Biochemist: The target is the Helix-turn-helix DNA binding domain protein, with this sequence: MMIDPQTRSLTDAGFNLADKIDEWLDGHAGLHAPSTIARGVKANTVEVWQVLQWLEREVMVDADGNGRLRKYGARMSHCYAR
The binder is an antibody Fv, each chain numbered sequentially from its own first residue, and this is the starting design: VH: QVQLVQSGAEVKKPGSSVKVSCKASGGRIKWNVISWVRQAPGQGLEWMGWIFVKRGVTNYAQKFQGRVIITADESSNTAYMELNSLKSEDTAVYYCAKIRLYTHRITGEIYLDYIEIWGQGTMVTVSS VL: DIVLTQTPLSLPVSLGDQASISCRSSQSLVDSDGNNLLHWYLQKPGQSPKLLIYKASNRASGVPDRFSGSGSGTDFTLKISRVEAEDLGVYFCSQSFDPPSFTFGAGTKLELK

The predicted pose of the binder on its target:
Amino acid sequence: MMIDPQTRSLTDAGFNLADKIDEWLDGHAGLHAPSTIARGVKANTVEVWQVLQWLEREVMVDADGNGRLRKYGARMSHCYAR
Amino acid sequence: QVQLVQSGAEVKKPGSSVKVSCKASGGRIKWNVISWVRQAPGQGLEWMGWIFVKRGVTNYAQKFQGRVIITADESSNTAYMELNSLKSEDTAVYYCAKIRLYTHRITGEIYLDYIEIWGQGTMVTVSS
Amino acid sequence: DIVLTQTPLSLPVSLGDQASISCRSSQSLVDSDGNNLLHWYLQKPGQSPKLLIYKASNRASGVPDRFSGSGSGTDFTLKISRVEAEDLGVYFCSQSFDPPSFTFGAGTKLELK
């Protein structure tokens, strides 16, 4: 289980997968589908998708696209601009 | 979810340094923006700086630039604030705090939002 | 830096009173997305500050309905419809509009008459 349903935070397994996703995204420019990322980190696509949603909520990844077409990438901005 | 627990009170002499720790529990410090804010006795809140731990990016308030060093250690899940060349005016409670971020809906730019979680505070007293 | 001016600095009340606290900014806090980046914190005696209201009018989780925030641009108000003993303390407004920095108001002490 990647998300604790009571706290809506990552479990230890979720944080471990987040580290793998983070490392993979840093090494692969652009936005990628959850299935592409899952293949790259050798993990279950549904579990990767759950962790990506948490990362997006925490503003730790870039994302674009709707529903099943939503893709994710490394957050490149260091600026907290207007 | 994340809780921030700070190191204990310290008494320091002018000219010395202090290093306050801020340990995260219920989450990983790596995924946080940690700010340091101080409050002199009977006074308001004063922002000192923050660190985005994952990126190792720091920003310091101009008043503290050159005197403050903010760091983090992922292995101990702990952030640190070091203040050098202490003066009696540095007597204060020092807080660590998690800053919430948000993404601008149109431009995709990242903004600072509110402080979501505060540590319990660390009293630092500077006296000769 | 953006200056936040709170009024009053001290607000003596009786329990059950309505209370109103003002925060005025030296410049507009509305971002291009329409958000007012003005937040309210309550610091109870002997405690760290805690978030009360974010983005001018949104109550943080667990904050009772008697707290409400309003305003836009440069003028912001925090209201408490019926003051309870647990509401006593110092209220700070804060802005996050001008990154990377934060600015805080000087605080308003809500205290018993």
Both the structures and the binding effects discussed here are computed predictions, not measurements. The first mutation is R100H, in CDR-H3 of HC. How does it fare?

Structural biologist: The R100H mutant is predicted to weaken binding greatly, so the starting design remains the working design. In it, HC Arg100 forms a salt bridge with the target's Glu58 and a side-chain hydrogen bond to the backbone of the target's Arg57. With His100, the model no longer settles on a dependable placement against the target. A likely reason is that histidine is shorter and mostly uncharged at neutral pH, so it is a weak substitute beside an acidic residue.

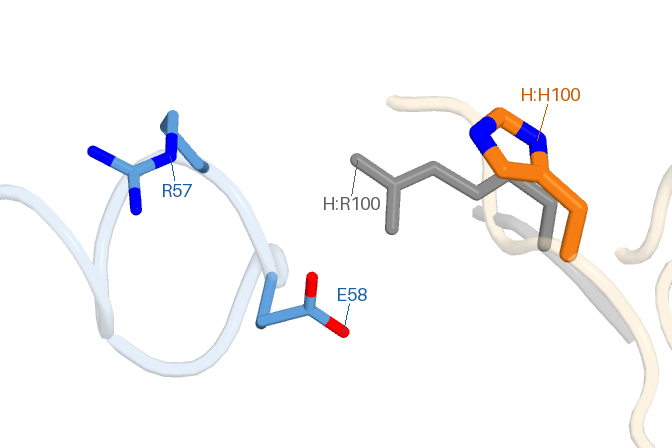
HC R100H, with the old side chain in gray, the new one in orange and the target's Arg57 and Glu58 in blue. Here and below, any dashes link polar atoms that lie close in one sampled model; the description keeps to bonds found in a majority of the models.

Biochemist: Next to it in CDR-H3 is HC Leu101. What does L101G do?

Structural biologist: L101G is strongly disfavored by the calculation, and the working design is unchanged. Leu101 packs against the target's Val59 and Tyr80. The glycine mutant has no reliable predicted pose. Glycine has no side chain to fill that space, which probably accounts for much of the loss.

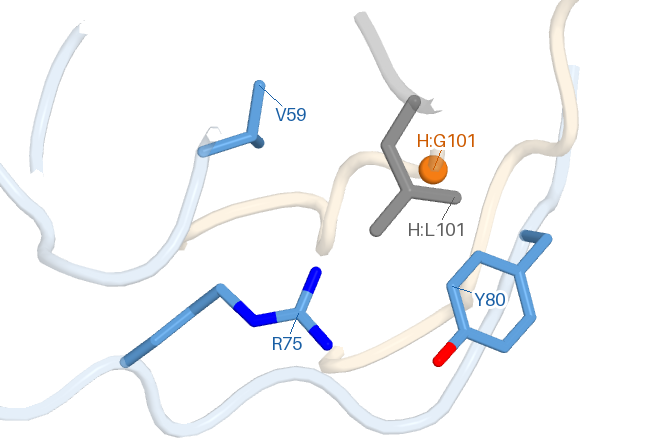
HC L101G, laid onto the earlier design's pose, with the target's Val59, Arg75 and Tyr80.

Biochemist: Further along the same loop, what about L112V in HC?

Structural biologist: Predicted binding is about the same, and the mutation is not carried forward. Leu112 packs on the target's Tyr80; Val112 instead pairs with Tyr80 backbone to backbone, as HC Ile110 now does too. Meanwhile LC Pro99 loses its packing on Tyr80. The gains and losses may roughly cancel, since valine is only a slightly smaller greasy side chain.

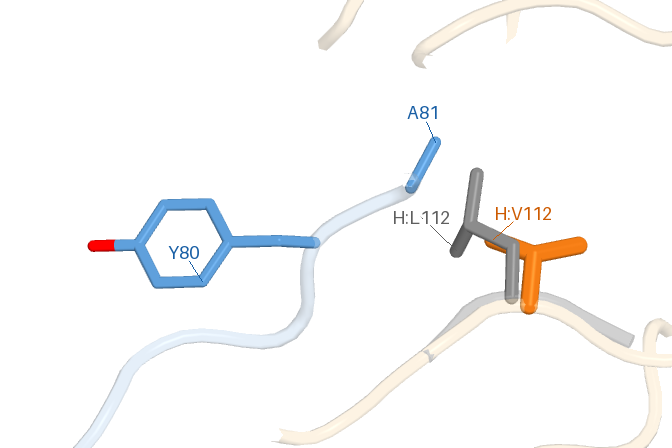
HC L112V, with the target's Tyr80 and Ala81.

Biochemist: Moving to CDR-H1, how does W31Y in HC compare?

Structural biologist: W31Y is predicted to bind more tightly, and it becomes the working design. Trp31 packs against the target's Phe15, Ala18, Asp22, Trp54, Leu55 and Met60. Tyr31 keeps all six of those contacts and adds hydrogen bonds to the backbone of Ala18 and Asp19 and to the Asp19 side chain. Some packing is lost elsewhere: HC Arg55 on His78, and HC Leu101 and Ile110 on Tyr80. The inference is that tyrosine suits this spot because it is both aromatic and able to hydrogen bond through its hydroxyl.

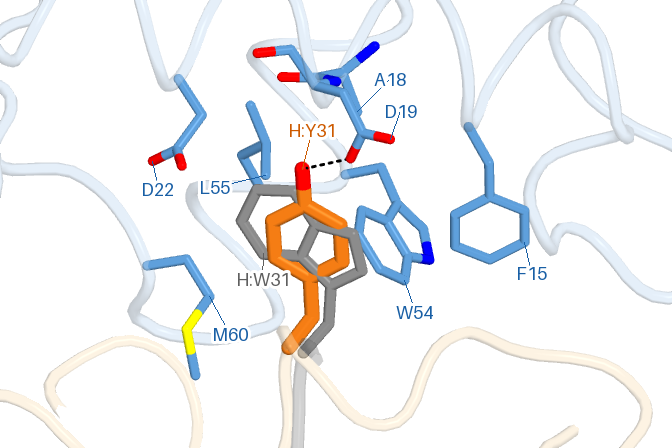
HC W31Y, with the target's Phe15, Ala18, Asp19, Asp22, Trp54, Leu55 and Met60.

Biochemist: With Tyr31 in place, what does G27Y do, also in CDR-H1 of HC?

Structural biologist: This mutant is a poorer predicted binder, so the working design stands. Gly27 makes only a marginal contact with the target's Phe15. Tyr27 gains packing on the target's Trp54 and Glu58, plus a hydrogen bond to Glu58. On paper that looks like an improvement, and the contacts do not explain why the prediction gets worse.

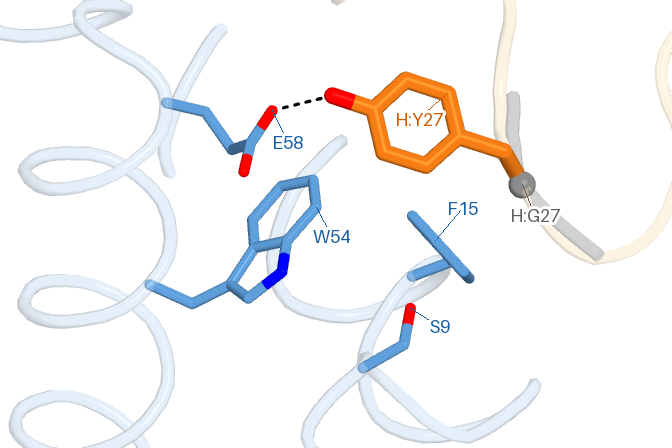
HC G27Y, with the target's Ser9, Phe15, Trp54 and Glu58.

Biochemist: Back at position 31 of HC, what if the new tyrosine becomes asparagine, Y31N?

Structural biologist: Predicted binding drops sharply, and Tyr31 stays. The tyrosine's six packing contacts and its hydrogen bonds to Ala18 and Asp19 have no dependable replacement, because the asparagine mutant gives no trustworthy pose. Asparagine can still hydrogen bond, but it is small and has no ring, so polarity alone is probably not enough here.

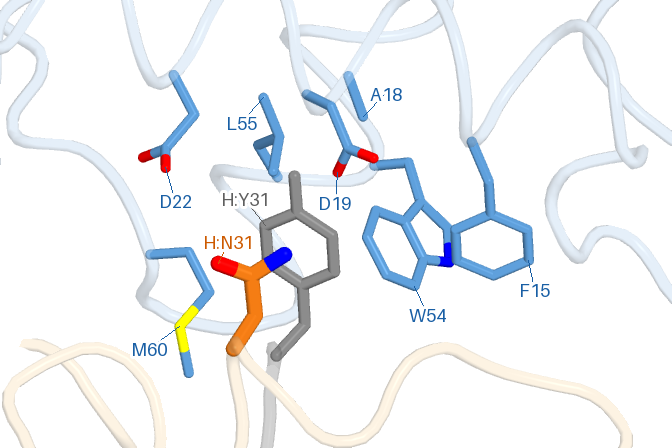
HC Y31N, laid onto the earlier design's pose, with the target's Phe15, Ala18, Asp19, Asp22, Trp54, Leu55 and Met60.

Biochemist: And a smaller change at HC position 27, G27S?

Structural biologist: G27S leaves predicted binding essentially level, and the working design keeps its glycine. Ser27, like Gly27, just grazes the target's Phe15. The one other difference is that HC Arg55 now packs on the target's Arg75. Serine is nearly as small as glycine, which fits with so little changing.

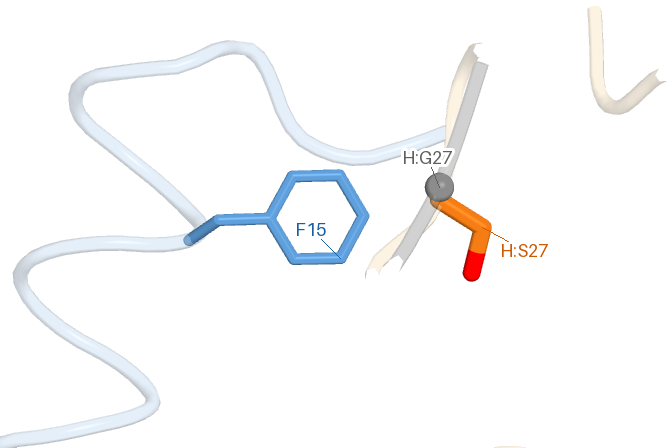
HC G27S, with the target's Phe15.

Biochemist: In CDR-H3 of HC, what happens with I110W?

Structural biologist: There is no clear predicted change, so Ile110 is retained. In the working design it packs on the target's Val59 and Arg75. Trp110 keeps both and reaches His78 and Cys79 as well, while the backbone of HC Gly108 gains a hydrogen bond to Arg75. The larger ring brings more contact, yet the contacts do not show why that earns no predicted benefit.

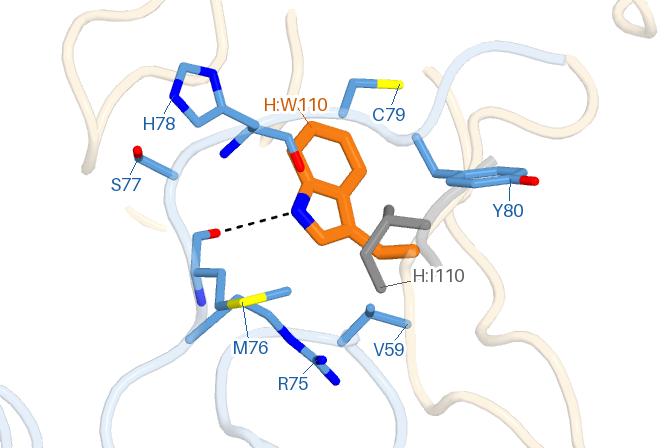
HC I110W, with the target's Val59, Arg75, Met76, Ser77, His78, Cys79 and Tyr80.

Biochemist: Position 31 of HC once more: how does Y31V do?

Structural biologist: Y31V is predicted to bind far more weakly, and it is set aside. Again the modelled complex loses any confident arrangement, and with it tyrosine's packing and hydrogen bonds. Valine is nonpolar but small, without a ring or a hydroxyl. Taken with Y31N, this suggests that neither greasiness nor polarity can stand in for an aromatic side chain.

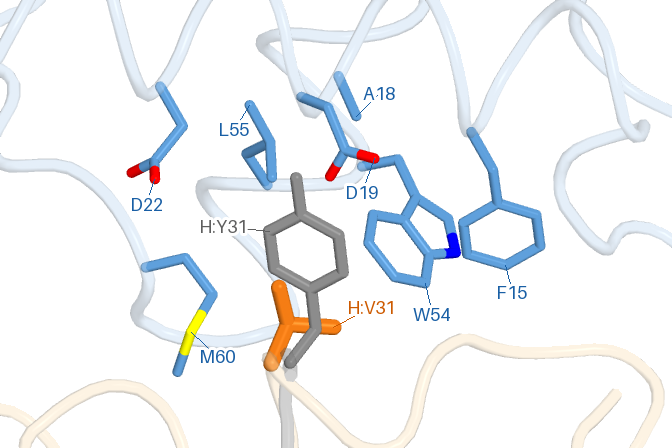
HC Y31V, with the target's Phe15, Ala18, Asp19, Asp22, Trp54, Leu55 and Met60.

Biochemist: What about proline at HC position 110, I110P?

Structural biologist: I110P is favored by the calculation, and the working design now carries W31Y/I110P. Pro110 gives up Ile110's packing on the target's Val59, keeps Arg75 and adds Ser77. In CDR-H2, HC Val57 also begins to pack on His78. Proline restricts the backbone, so it may help hold the loop in a suitable shape, though the contacts alone cannot confirm that.

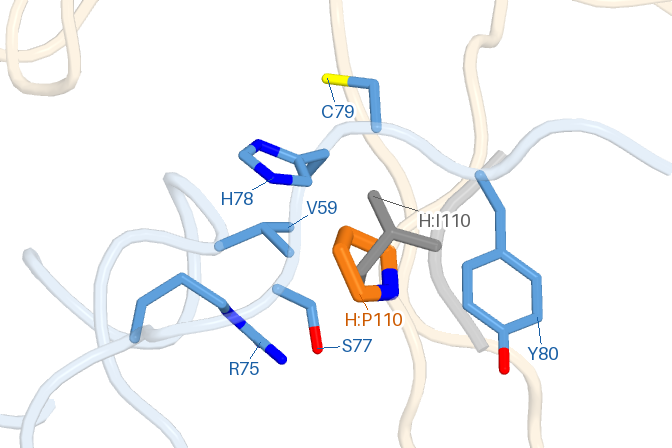
HC I110P, with the target's Val59, Arg75, Ser77, His78, Cys79 and Tyr80.

Biochemist: Suppose that proline is replaced by an acid, P110E in HC?

Structural biologist: The P110E mutant is a much poorer predicted binder, so Pro110 stays. The proline's packing on the target's Arg75 and Ser77 is lost along with any reliable pose. An acid near Arg75 might have been expected to find a partner, but the prediction shows no such benefit. The contacts do not say why the penalty is so large.

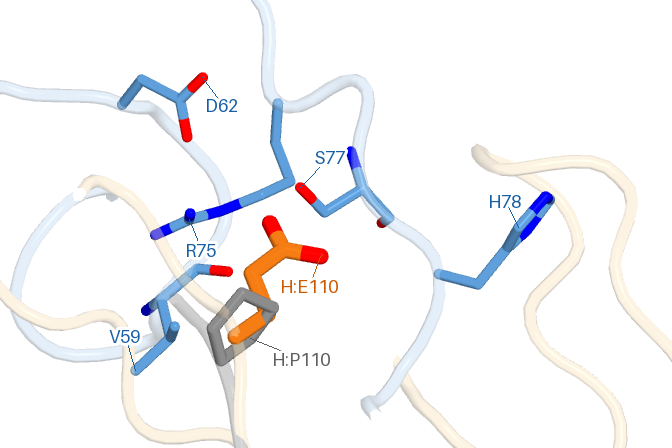
HC P110E, laid onto the earlier design's pose, with the target's Val59, Asp62, Arg75, Ser77 and His78.

Biochemist: At HC position 101, how does a larger side chain behave, L101Y?

Structural biologist: L101Y is predicted to weaken binding severely, and the leucine is kept. In the current working design Leu101 packs on the target's Val59 and Cys79. The tyrosine mutant has no pose worth trusting. Tyrosine is bulkier and carries a polar hydroxyl, so it may not fit where leucine does. Since glycine fails here too, size seems to matter in both directions.

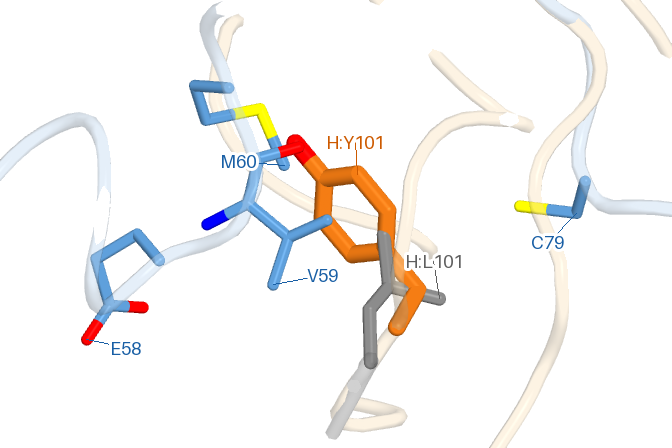
HC L101Y, laid onto the earlier design's pose, with the target's Glu58, Val59, Met60 and Cys79.

Biochemist: In CDR-H2 of HC, what does R55Q do?

Structural biologist: Predicted binding holds steady, and the working design does not change. Arg55 forms a salt bridge with the target's Asp26 and a side-chain hydrogen bond to the backbone of Arg75. Gln55 is uncharged and loses both, packing on His78 instead. That suggests the arginine's contacts add little to the predicted binding.

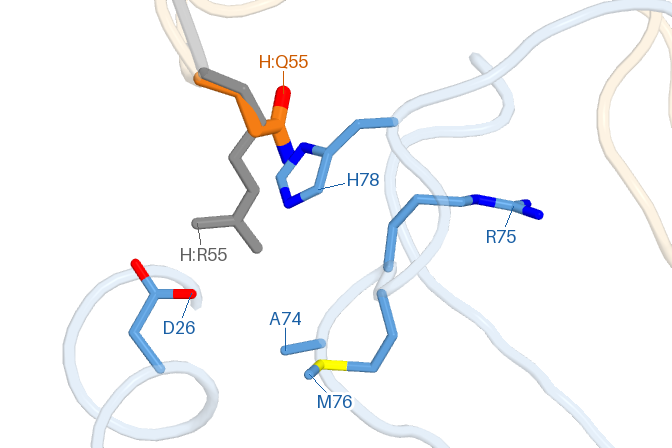
HC R55Q, with the target's Asp26, Ala74, Arg75, Met76 and His78.

Biochemist: Turning to the light chain, what about D31I in CDR-L1 of LC?

Structural biologist: D31I makes no real difference to the prediction and is not adopted. LC Asp31 has only a fleeting contact with the target's Arg82, and Ile31 has no lasting contact with the target at all. Any attraction between the opposite charges is probably too slight to count.

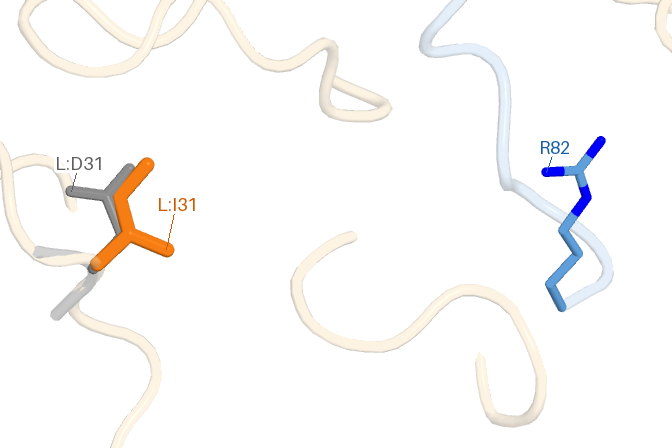
LC D31I, with the target's Arg82.

Biochemist: L112V in HC was neutral in the starting design. How does it do in the present one?

Structural biologist: It is neutral again, and Leu112 remains. Here the leucine has no stable contact with the target, and Val112 merely brushes Cys79. LC Pro99 once more loses its packing on Tyr80, with no clear predicted cost. With so little contact at position 112, a small change in side-chain size would be expected to matter little.

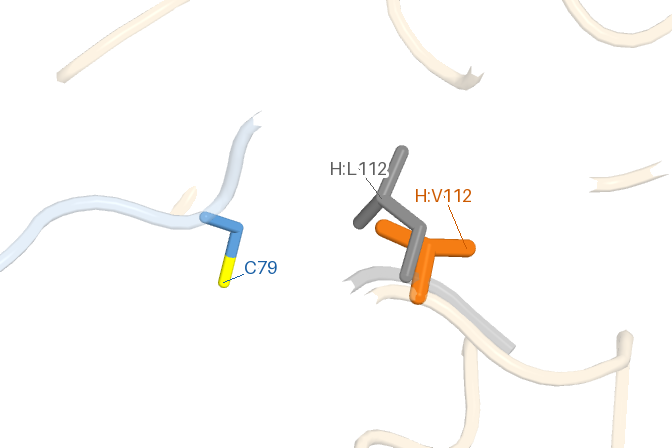
HC L112V in the later working design, with the target's Cys79.

Biochemist: And LC Pro99 itself, in CDR-L3: what does P99R do?

Structural biologist: P99R comes out on a par with the working design, which is left as it is. Pro99 packs on the target's Tyr80, whereas Arg99 has only light contact with Cys79 and Arg82. Elsewhere, HC Phe52 gains packing on Tyr80 and HC Val57 loses His78. Arginine's positive charge is unlikely to be helped by nearby Arg82, but the prediction shows no clear penalty.

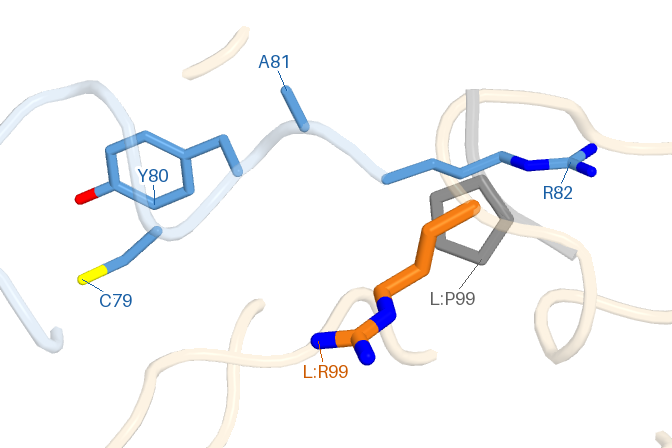
LC P99R, with the target's Cys79, Tyr80, Ala81 and Arg82.

Biochemist: In CDR-H1 of HC, how does K30Y fare?

Structural biologist: K30Y is predicted to bind more weakly, so the lysine stays. Lys30 forms salt bridges with the target's Asp19 and Asp22 and packs on Asp22. Tyr30 still packs on Asp22 and hydrogen bonds to it, but has no charge to offer either acid. Nearby, HC Tyr31 and Lys54 stop packing on Asp22, and Lys54 loses its salt bridge with Asp26. A new hydrogen bond from HC Thr103 to Arg75 does not appear to compensate. Loss of positive charge beside these acids is the likeliest reason.

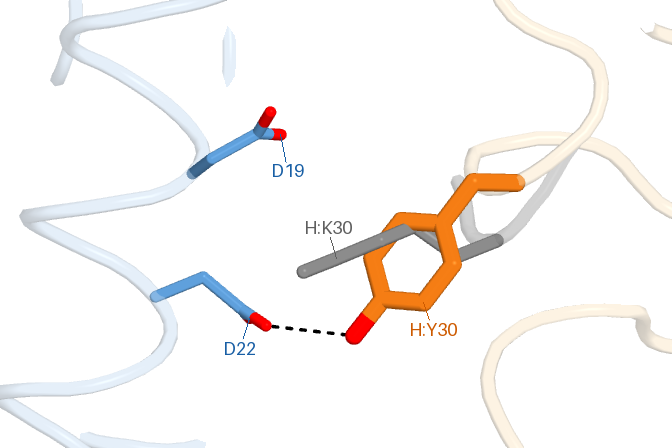
HC K30Y, with the target's Asp19 and Asp22.

Biochemist: And R55H, in CDR-H2 of HC?

Structural biologist: R55H is predicted to bind about as well as the working design, and it is not carried forward. His55 keeps the side-chain hydrogen bond to the backbone of the target's Arg75 and packs on Ser77, but the salt bridge with Asp26 is gone. HC Val57 also loses His78. As with glutamine, losing the full charge here has no clear predicted effect.

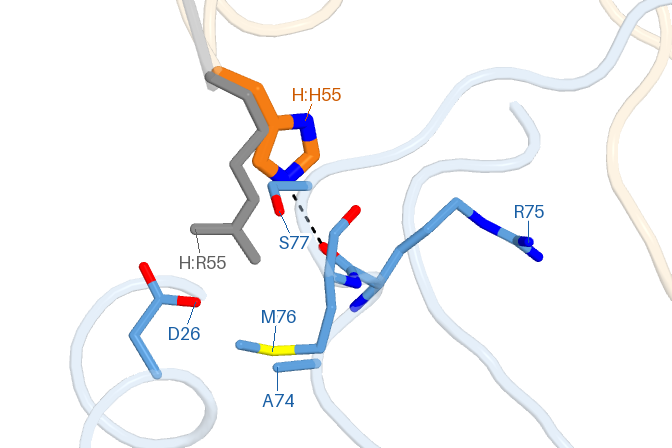
HC R55H, with the target's Asp26, Ala74, Arg75, Met76 and Ser77.

Biochemist: Which design is best overall, then?

Structural biologist: It is the starting design with HC W31Y/I110P, a better predicted binder than the start. Its sequence is: VH: QVQLVQSGAEVKKPGSSVKVSCKASGGRIKYNVISWVRQAPGQGLEWMGWIFVKRGVTNYAQKFQGRVIITADESSNTAYMELNSLKSEDTAVYYCAKIRLYTHRITGEPYLDYIEIWGQGTMVTVSS VL: DIVLTQTPLSLPVSLGDQASISCRSSQSLVDSDGNNLLHWYLQKPGQSPKLLIYKASNRASGVPDRFSGSGSGTDFTLKISRVEAEDLGVYFCSQSFDPPSFTFGAGTKLELK

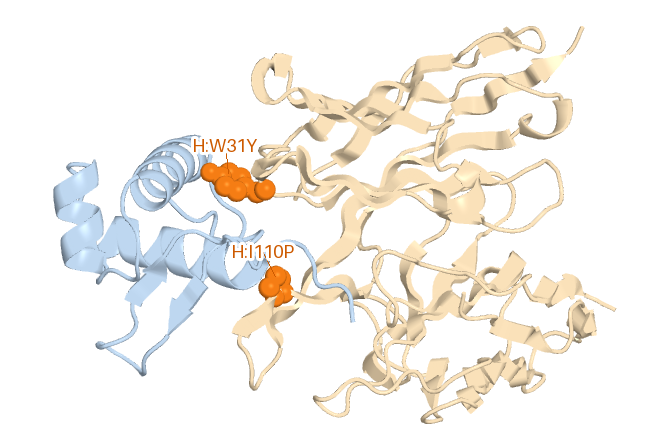
The whole final complex, with the target in pale blue, the binder in pale orange and the side chains that differ from the start as orange spheres.

Biochemist: What does this target want from a binder?

Structural biologist: The predictions favor an aromatic side chain at HC position 31, set among the target's Phe15, Ala18, Trp54, Leu55 and Met60. Tyrosine does better than tryptophan, while asparagine and valine fail badly. Around that pocket lie acids, and they favor positive charge: Lys30 beside Asp19 and Asp22, and Arg100 beside Glu58. HC Arg28, Lys54 and Lys98 also form salt bridges with target acids, but no mutation tests them.

In CDR-H3, position 101 favors a mid-sized greasy side chain against Val59; both glycine and tyrosine are strongly disfavored. Position 110 favors proline, accepts isoleucine or tryptophan, and is predicted to suffer badly with glutamate.

Other positions look forgiving. HC Arg55 can lose its charge, HC Leu112 can shrink to valine, and LC Asp31 and Pro99 can change without a clear predicted effect. HC position 27 favors staying small: serine is neutral and tyrosine is worse, even though it adds contacts. That is a caution in itself, because more contacts do not guarantee a better prediction. The changes to avoid are stripping the ring from position 31, the positive charge from positions 30 and 100, or the leucine from position 101.